Shaping a nanobody to a helix of ribosome hibernation promoting factor

An arginine, long and positively charged, stands at one end of a mostly helical site on the target, bacterial ribosome hibernation promoting factor. Along the same stretch lie acidic side chains, tyrosines and a flat patch of alanine and glycine.

Target: MNIQITSRKFKAKDSLKDYIYAEVGALDRLNDGINDIEVILSFENLKDSTKIAEIILPIPGKVLTAKENSDDFKKSVSAAVTKIEKQLSKIKTKVVDGKRSDRVERAAVSEEPPVVSPEEEEEEE

Starting nanobody: QVQLVESGGGLVQAEGSLRLSCLVSGDITSSVSMGWYRQAPGKQREFVARIGPLGGIDYADSVRGRFTISKDNSKKTLYLQMGSLQPEDTAVYYCRLNQRRQYWGQGTQVTVSS

The predicted pose of the binder on its target:
Amino acid sequence: MNIQITSRKFKAKDSLKDYIYAEVGALDRLNDGINDIEVILSFENLKDSTKIAEIILPIPGKVLTAKENSDDFKKSVSAAVTKIEKQLSKIKTKVVDGKRSDRVERAAVSEEPPVVSPEEEEEEE
Amino acid sequence: QVQLVESGGGLVQAEGSLRLSCLVSGDITSSVSMGWYRQAPGKQREFVARIGPLGGIDYADSVRGRFTISKDNSKKTLYLQMGSLQPEDTAVYYCRLNQRRQYWGQGTQVTVSS
């Protein structure tokens, strides 16, 4: 799974990047079709004003997005993650009608323990 | 480079308890997410529990109230206390750590007999 972090007009600290990787990287627990996640960091004012985090998450058949702002980038990221989690949970609930969530594509699976399906494709970038 | 080593698996009777441990070594960043997954034979890996970088805890609905995840930062060890075990909990349990990359342990077998 690939996480791309984009910081508009500033350089994100390593501690913020580490937080994003840790928090956003856990989203694949909710959907096997996650391969790529984009996190866009921006702001309207660098002081105690608006720090914006946007998550763009393409999955088979749709693109999930969440955009949150607060006085702290980590807070904004966590809020956006929570919104994405709720959207992912709704999709999983719908897919369970007579079929398990195992119908979901496993394109994000590349580790030794996960089961590899014949239709899976790895994306390198 | 990160290594994860699970221990504490084994055979246990239904309604029994078991505690899994995961020893973490290597280059850990300032923020990590850690968790447990499991995979029964012929099934997809499924999420069990995690602790986020700020200490927030999530459980899969199937284990909520029966399993407790915790960690000891001084021992670099993640734990999974499993109670009220049922045959459907039988699986290989994997420790996971997320930082820039996703790291997995080799797994430990848990078998719950009726």

Structures and outcomes here are computed, and every effect on binding is a call based on how a model scores the interface. Numbering is sequential along each chain, not an antibody scheme.

At the start, the binder's CDR1 loop meets target D18, Y19 and A22, while CDR2 spans target Y19 to that arginine, R29. CDR3 reaches target M1, Y21, G25 and D28, and framework residues Y37 and F47 rest against target R29. Each candidate carries binder mutations and is compared with the parent sequence, the best design so far.

What do R50W and P53K do in CDR2?

Prediction: The candidate is far inferior by the score, with no reliable pose. In the parent, binder R50 forms a salt bridge with target E23, and P53 nestles against target Y19, A22 and E23. Tryptophan cannot supply the charge, and flexible lysine may fit poorly where compact proline sits.

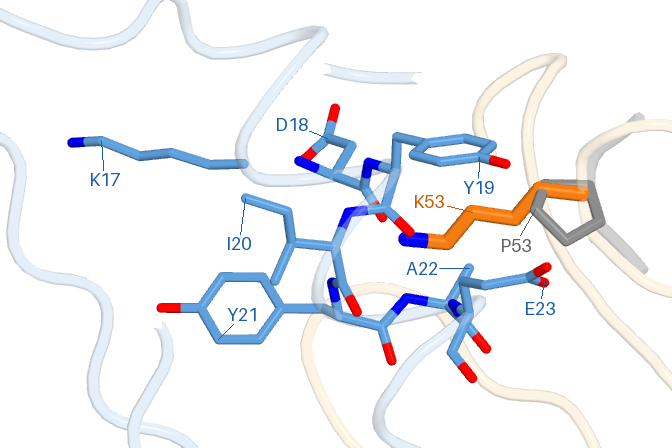
P53K laid onto the earlier pose near target Y19, A22 and E23, with the old side chain gray, the new one orange and target residues blue. Only one of the repeated predictions is pictured each time, with dashes for its possible hydrogen bonds; some don't hold up in repeat predictions, and the text doesn't count them.

How does T29F in CDR1 fare with Q102T in CDR3?

Prediction: It scores far below the parent. Binder T29 touches target D18 and Q102 touches target M1, but the candidate cannot be placed with confidence. A greasy ring may suit aspartate poorly, and threonine may be too short to reach.

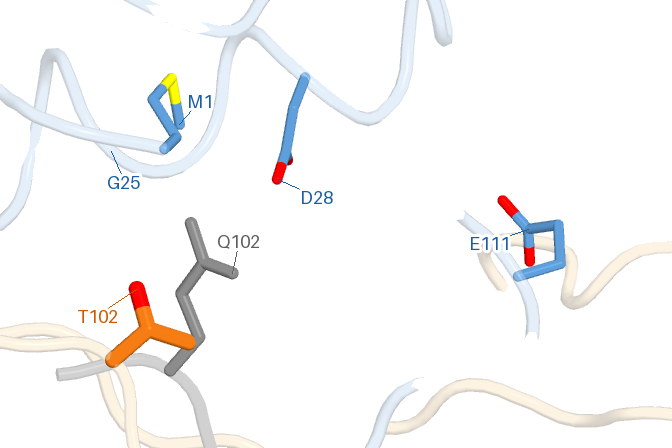
Q102T with target M1, G25 and D28.

What about S33W in CDR1 and G52Y in CDR2?

Prediction: The score rates this far inferior, and no dependable pose emerges. Binder S33 lies against target A22 and G52 grazes target E23, so large rings probably crowd the helix.

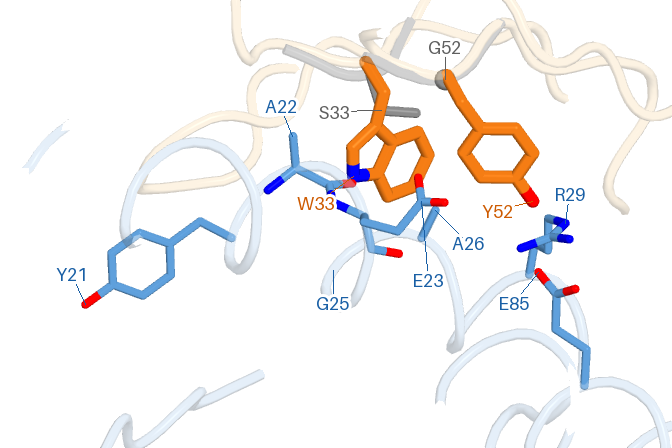
S33W and G52Y laid onto the earlier pose near target A22 and E23.

What follows from S31I in CDR1 and R101K in CDR3?

Prediction: This candidate is superior and becomes the parent sequence. Isoleucine keeps serine's contacts with target D18 and Y19 and adds S15, plausibly offering the tyrosine ring more nonpolar surface. Binder position 101 makes no lasting contact either way, though its share is not isolated. The pose shifts, and binder R96 replaces N98 in hydrogen bonding to the target G25 backbone.

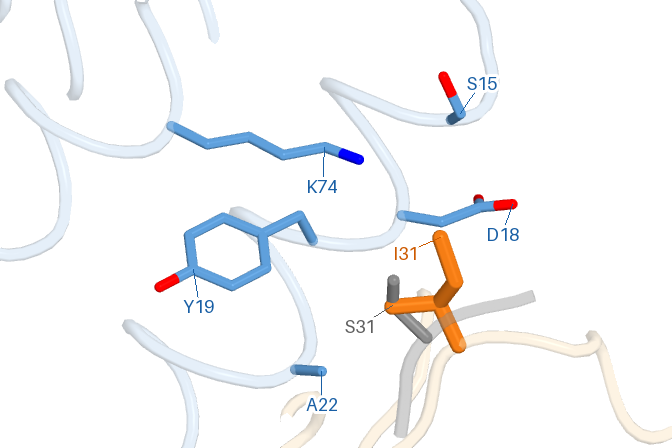
S31I with target S15, D18 and Y19.

How do M34L, G56N and Q102T, one in each CDR, compare?

Prediction: By the score they are inferior. Binder N56 gains a hydrogen bond to target E23, and position 34 stays out of contact. However, T102 loses glutamine's packing and backbone hydrogen bond with target M1, and binder T29 leaves target D18. These losses may outweigh the new bond.

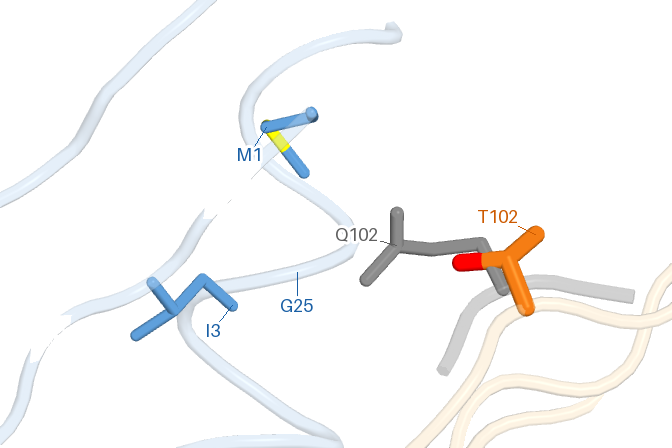
Q102T with target M1, I3 and G25.

What happens with V32Y in CDR1 and G52S in CDR2?

Prediction: The parent remains superior. Old and new side chains alike only brush the target, position 32 at A22 and position 52 at E23, so the contacts leave the drop unexplained.

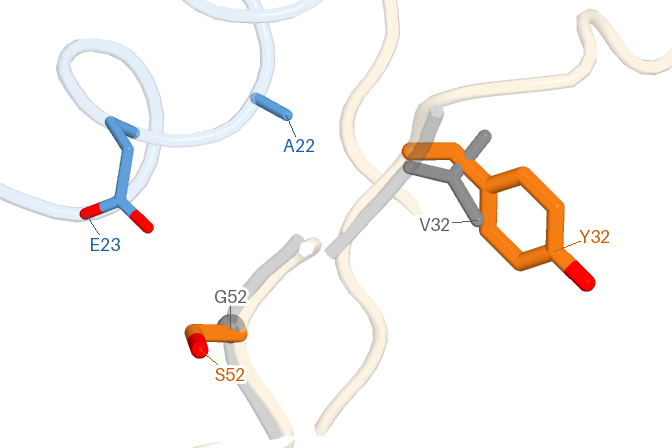
V32Y and G52S with target A22 and E23.

Where do L54V, G56N and D58N, all in CDR2, lead?

Prediction: They give a superior score, and all three are carried forward. The shorter V54 nearly leaves target Y19, N56 hydrogen bonds to target E23, and N58 trades a salt bridge with target R29 for simple packing. In the shifted pose, binder N98 regains its bond to target G25. Asparagine's amide suits glutamate, but G56N also appears in an inferior candidate and cannot take sole credit.

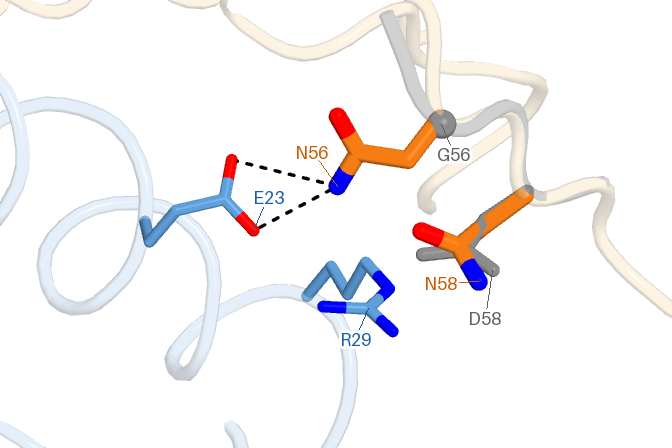
D58N and G56N with target E23 and R29, the old binder laid onto the new pose.

What is the effect of T29F and I31S in CDR1 with Q102S in CDR3?

Prediction: The result is inferior to the parent. The pose moves, with binder F29 still against target D18. S31 keeps only D18, giving up target S15 and Y19, and S102 loses target M1. Both serines seem too short to cover what their predecessors do.

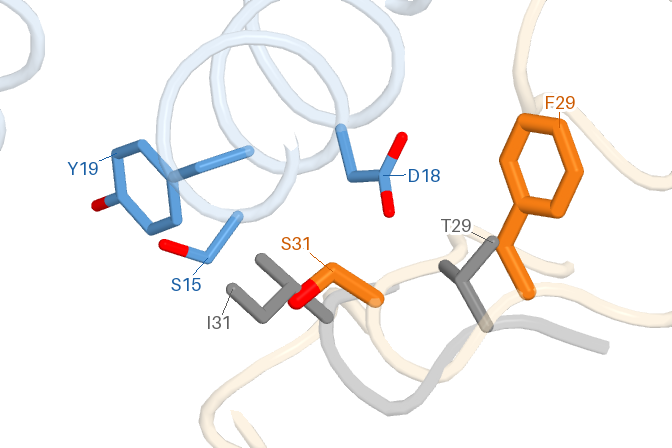
I31S and T29F with target S15, D18 and Y19.

How does I31V in CDR1 combine with R50V and G52Q in CDR2?

Prediction: The score falls far, and the pose is uncertain. Valine at binder position 50 can neither pair with target E23 nor match arginine's reach across A26 and R29. A shorter residue at 31 and a larger one at 52 may add to the cost.

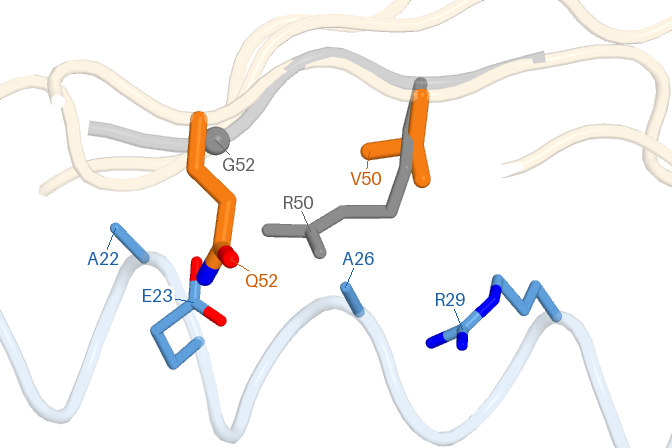
R50V and G52Q laid onto the earlier pose near target E23, A26 and R29.

What if N58D in CDR2 and K101R in CDR3 restore the starting residues?

Prediction: The two designs score about level, and the parent stays. As the pose shifts, binder D58 recovers its salt bridge with target R29, while R101 has no stable contact. The bridge seems to add little, perhaps because water competes for exposed charges.

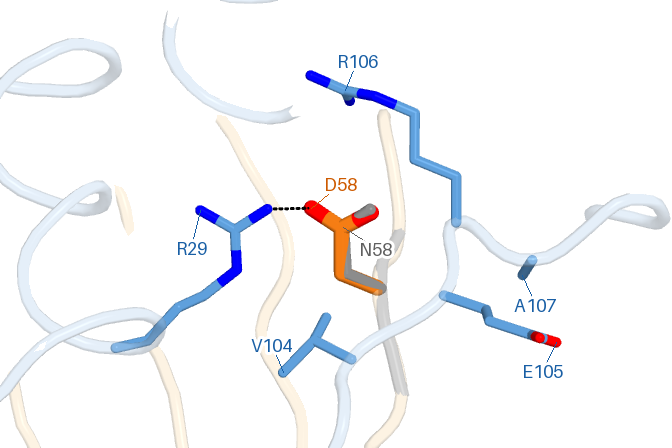
N58D with target R29, the old binder laid onto the new pose.

What do R50K and N58S do in CDR2?

Prediction: The candidate is far inferior, without a trustworthy pose. Lysine keeps the charge that attracts target E23 but lacks arginine's broad, flat tip, so shape may matter too. Serine might also fall short of target R29, which binder N58 touches.

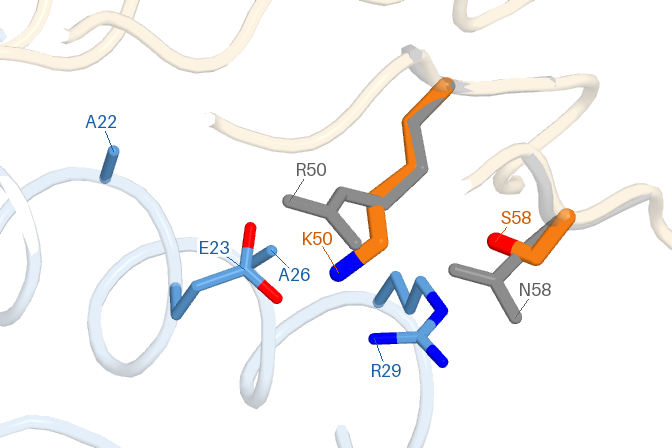
R50K and N58S laid onto the earlier pose near target E23, A26 and R29.

How do R96Q and N98M fare in CDR3?

Prediction: By the score, the parent is far superior. Neutral Q96 loses the salt bridge to target D28, and M98 rests on target G25 without asparagine's backbone hydrogen bond. The pose shifts, and binder T29 and Q102 lose target D18 and M1, suggesting that these polar links help hold the whole binder in place.

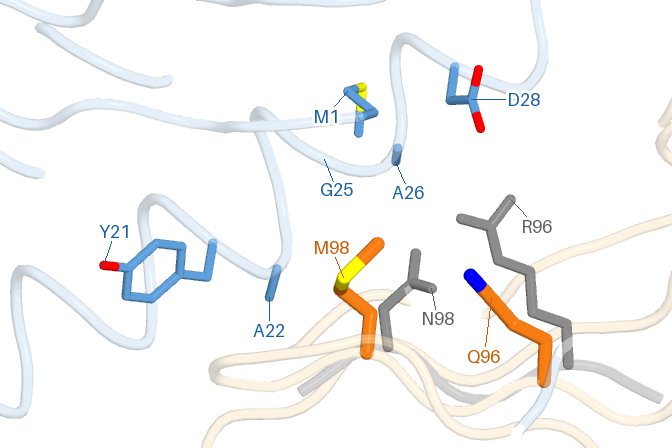
N98M and R96Q with target G25 and D28.

What comes of I31P in CDR1 and N58L in CDR2?

Prediction: This pair ranks far inferior and yields no convincing pose. Proline may bend the loop that holds binder I31 against target S15, D18 and Y19, while leucine offers target R29 no polar partner.

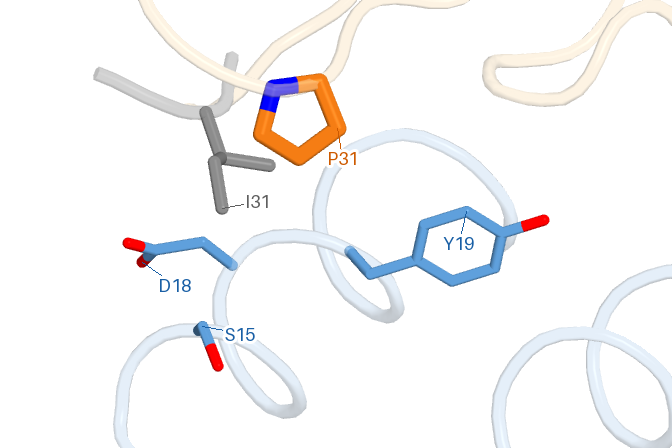
I31P with target S15, D18 and Y19.

What about P53M in CDR2 with K101R in CDR3?

Prediction: A far inferior score results, with the pose unresolved. K101R is also in the candidate that ties, so suspicion falls on P53M. Like lysine, methionine may be too long and flexible to replace proline against target Y19, A22 and E23.

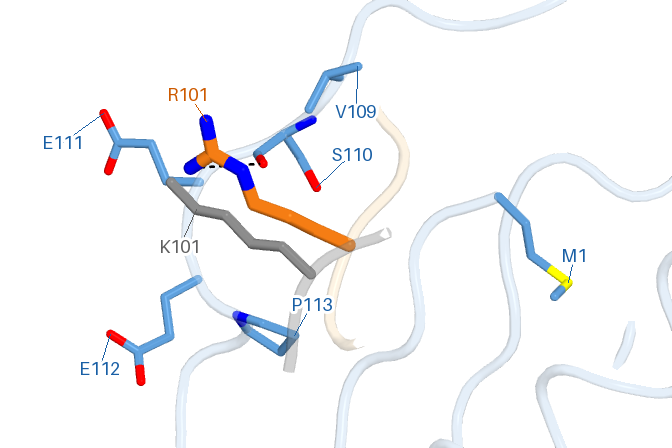
K101R with target M1 and V109 to P113.

How does I31V in CDR1 go with R96N and R100H in CDR3?

Prediction: It is far inferior by the score and has no reliable placement. Asparagine cannot keep binder R96's salt bridge to target D28. Histidine and valine may also cover less of target Y21 and Y19, respectively.

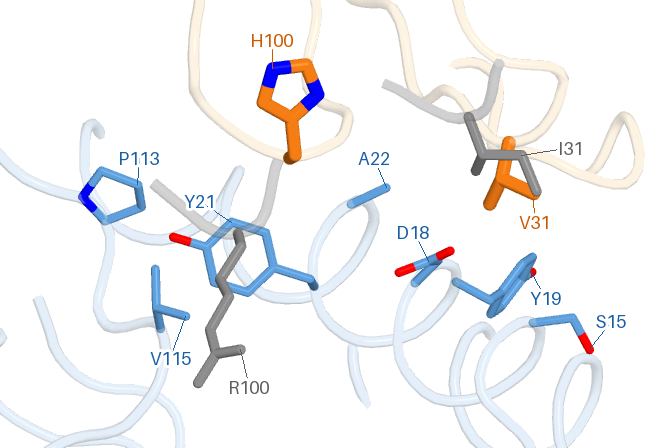
I31V and R100H with target S15, D18, Y19 and Y21.

What changes with T29S and S33G in CDR1?

Prediction: The candidate scores as superior and becomes the parent. Binder S29 hydrogen bonds to target D18, where threonine only packs, and G33 barely meets target A22. The pose shifts, and binder N98 now rests on target G25 without its hydrogen bond. Smaller residues may let the loop settle better, though neither mutation is tested alone.

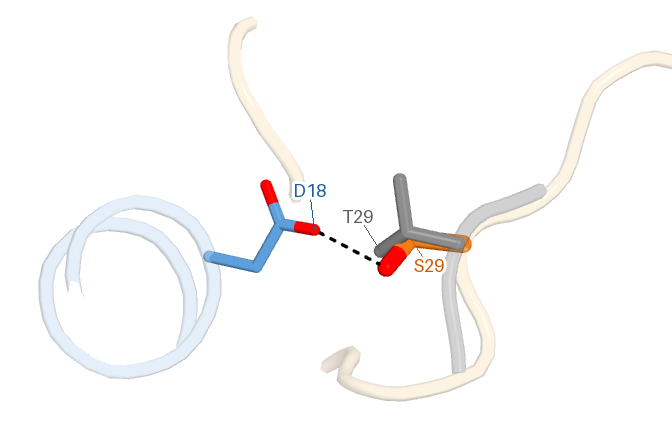
T29S with target D18, the old binder laid onto the new pose.

This design is the overall best, far superior to the start by the score, with a confidently predicted interface. It carries T29S, S31I, S33G, L54V, G56N, D58N and R101K.

Final nanobody: QVQLVESGGGLVQAEGSLRLSCLVSGDISSIVGMGWYRQAPGKQREFVARIGPVGNINYADSVRGRFTISKDNSKKTLYLQMGSLQPEDTAVYYCRLNQRKQYWGQGTQVTVSS

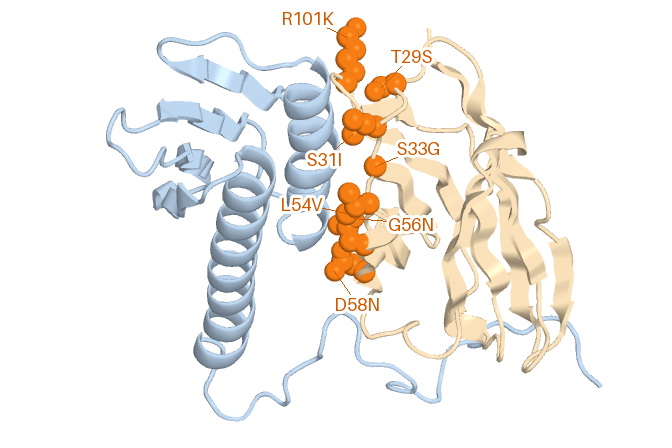
The final complex, target pale blue and binder pale orange, with side chains that differ from the start as orange spheres.

The predictions favor a binder that answers the helix's acids with arginine at 50 for target E23, arginine at 96 for target D28, serine at 29 for target D18 and asparagine at 56, also for E23. They favor isoleucine at 31 and proline at 53 against target Y19. In CDR3, the favored design keeps N98 on target G25, R100 on Y21 and a glutamine at 102 that reaches M1. Binder Y37 and F47, never varied, lie against target R29, and position 58 appears to accept asparagine or aspartate.

Since the mutations come in groups, the warnings are inferences: avoid replacing binder R50, R96 or P53, shortening I31 or Q102, and adding bulk at 29, 33 or 52.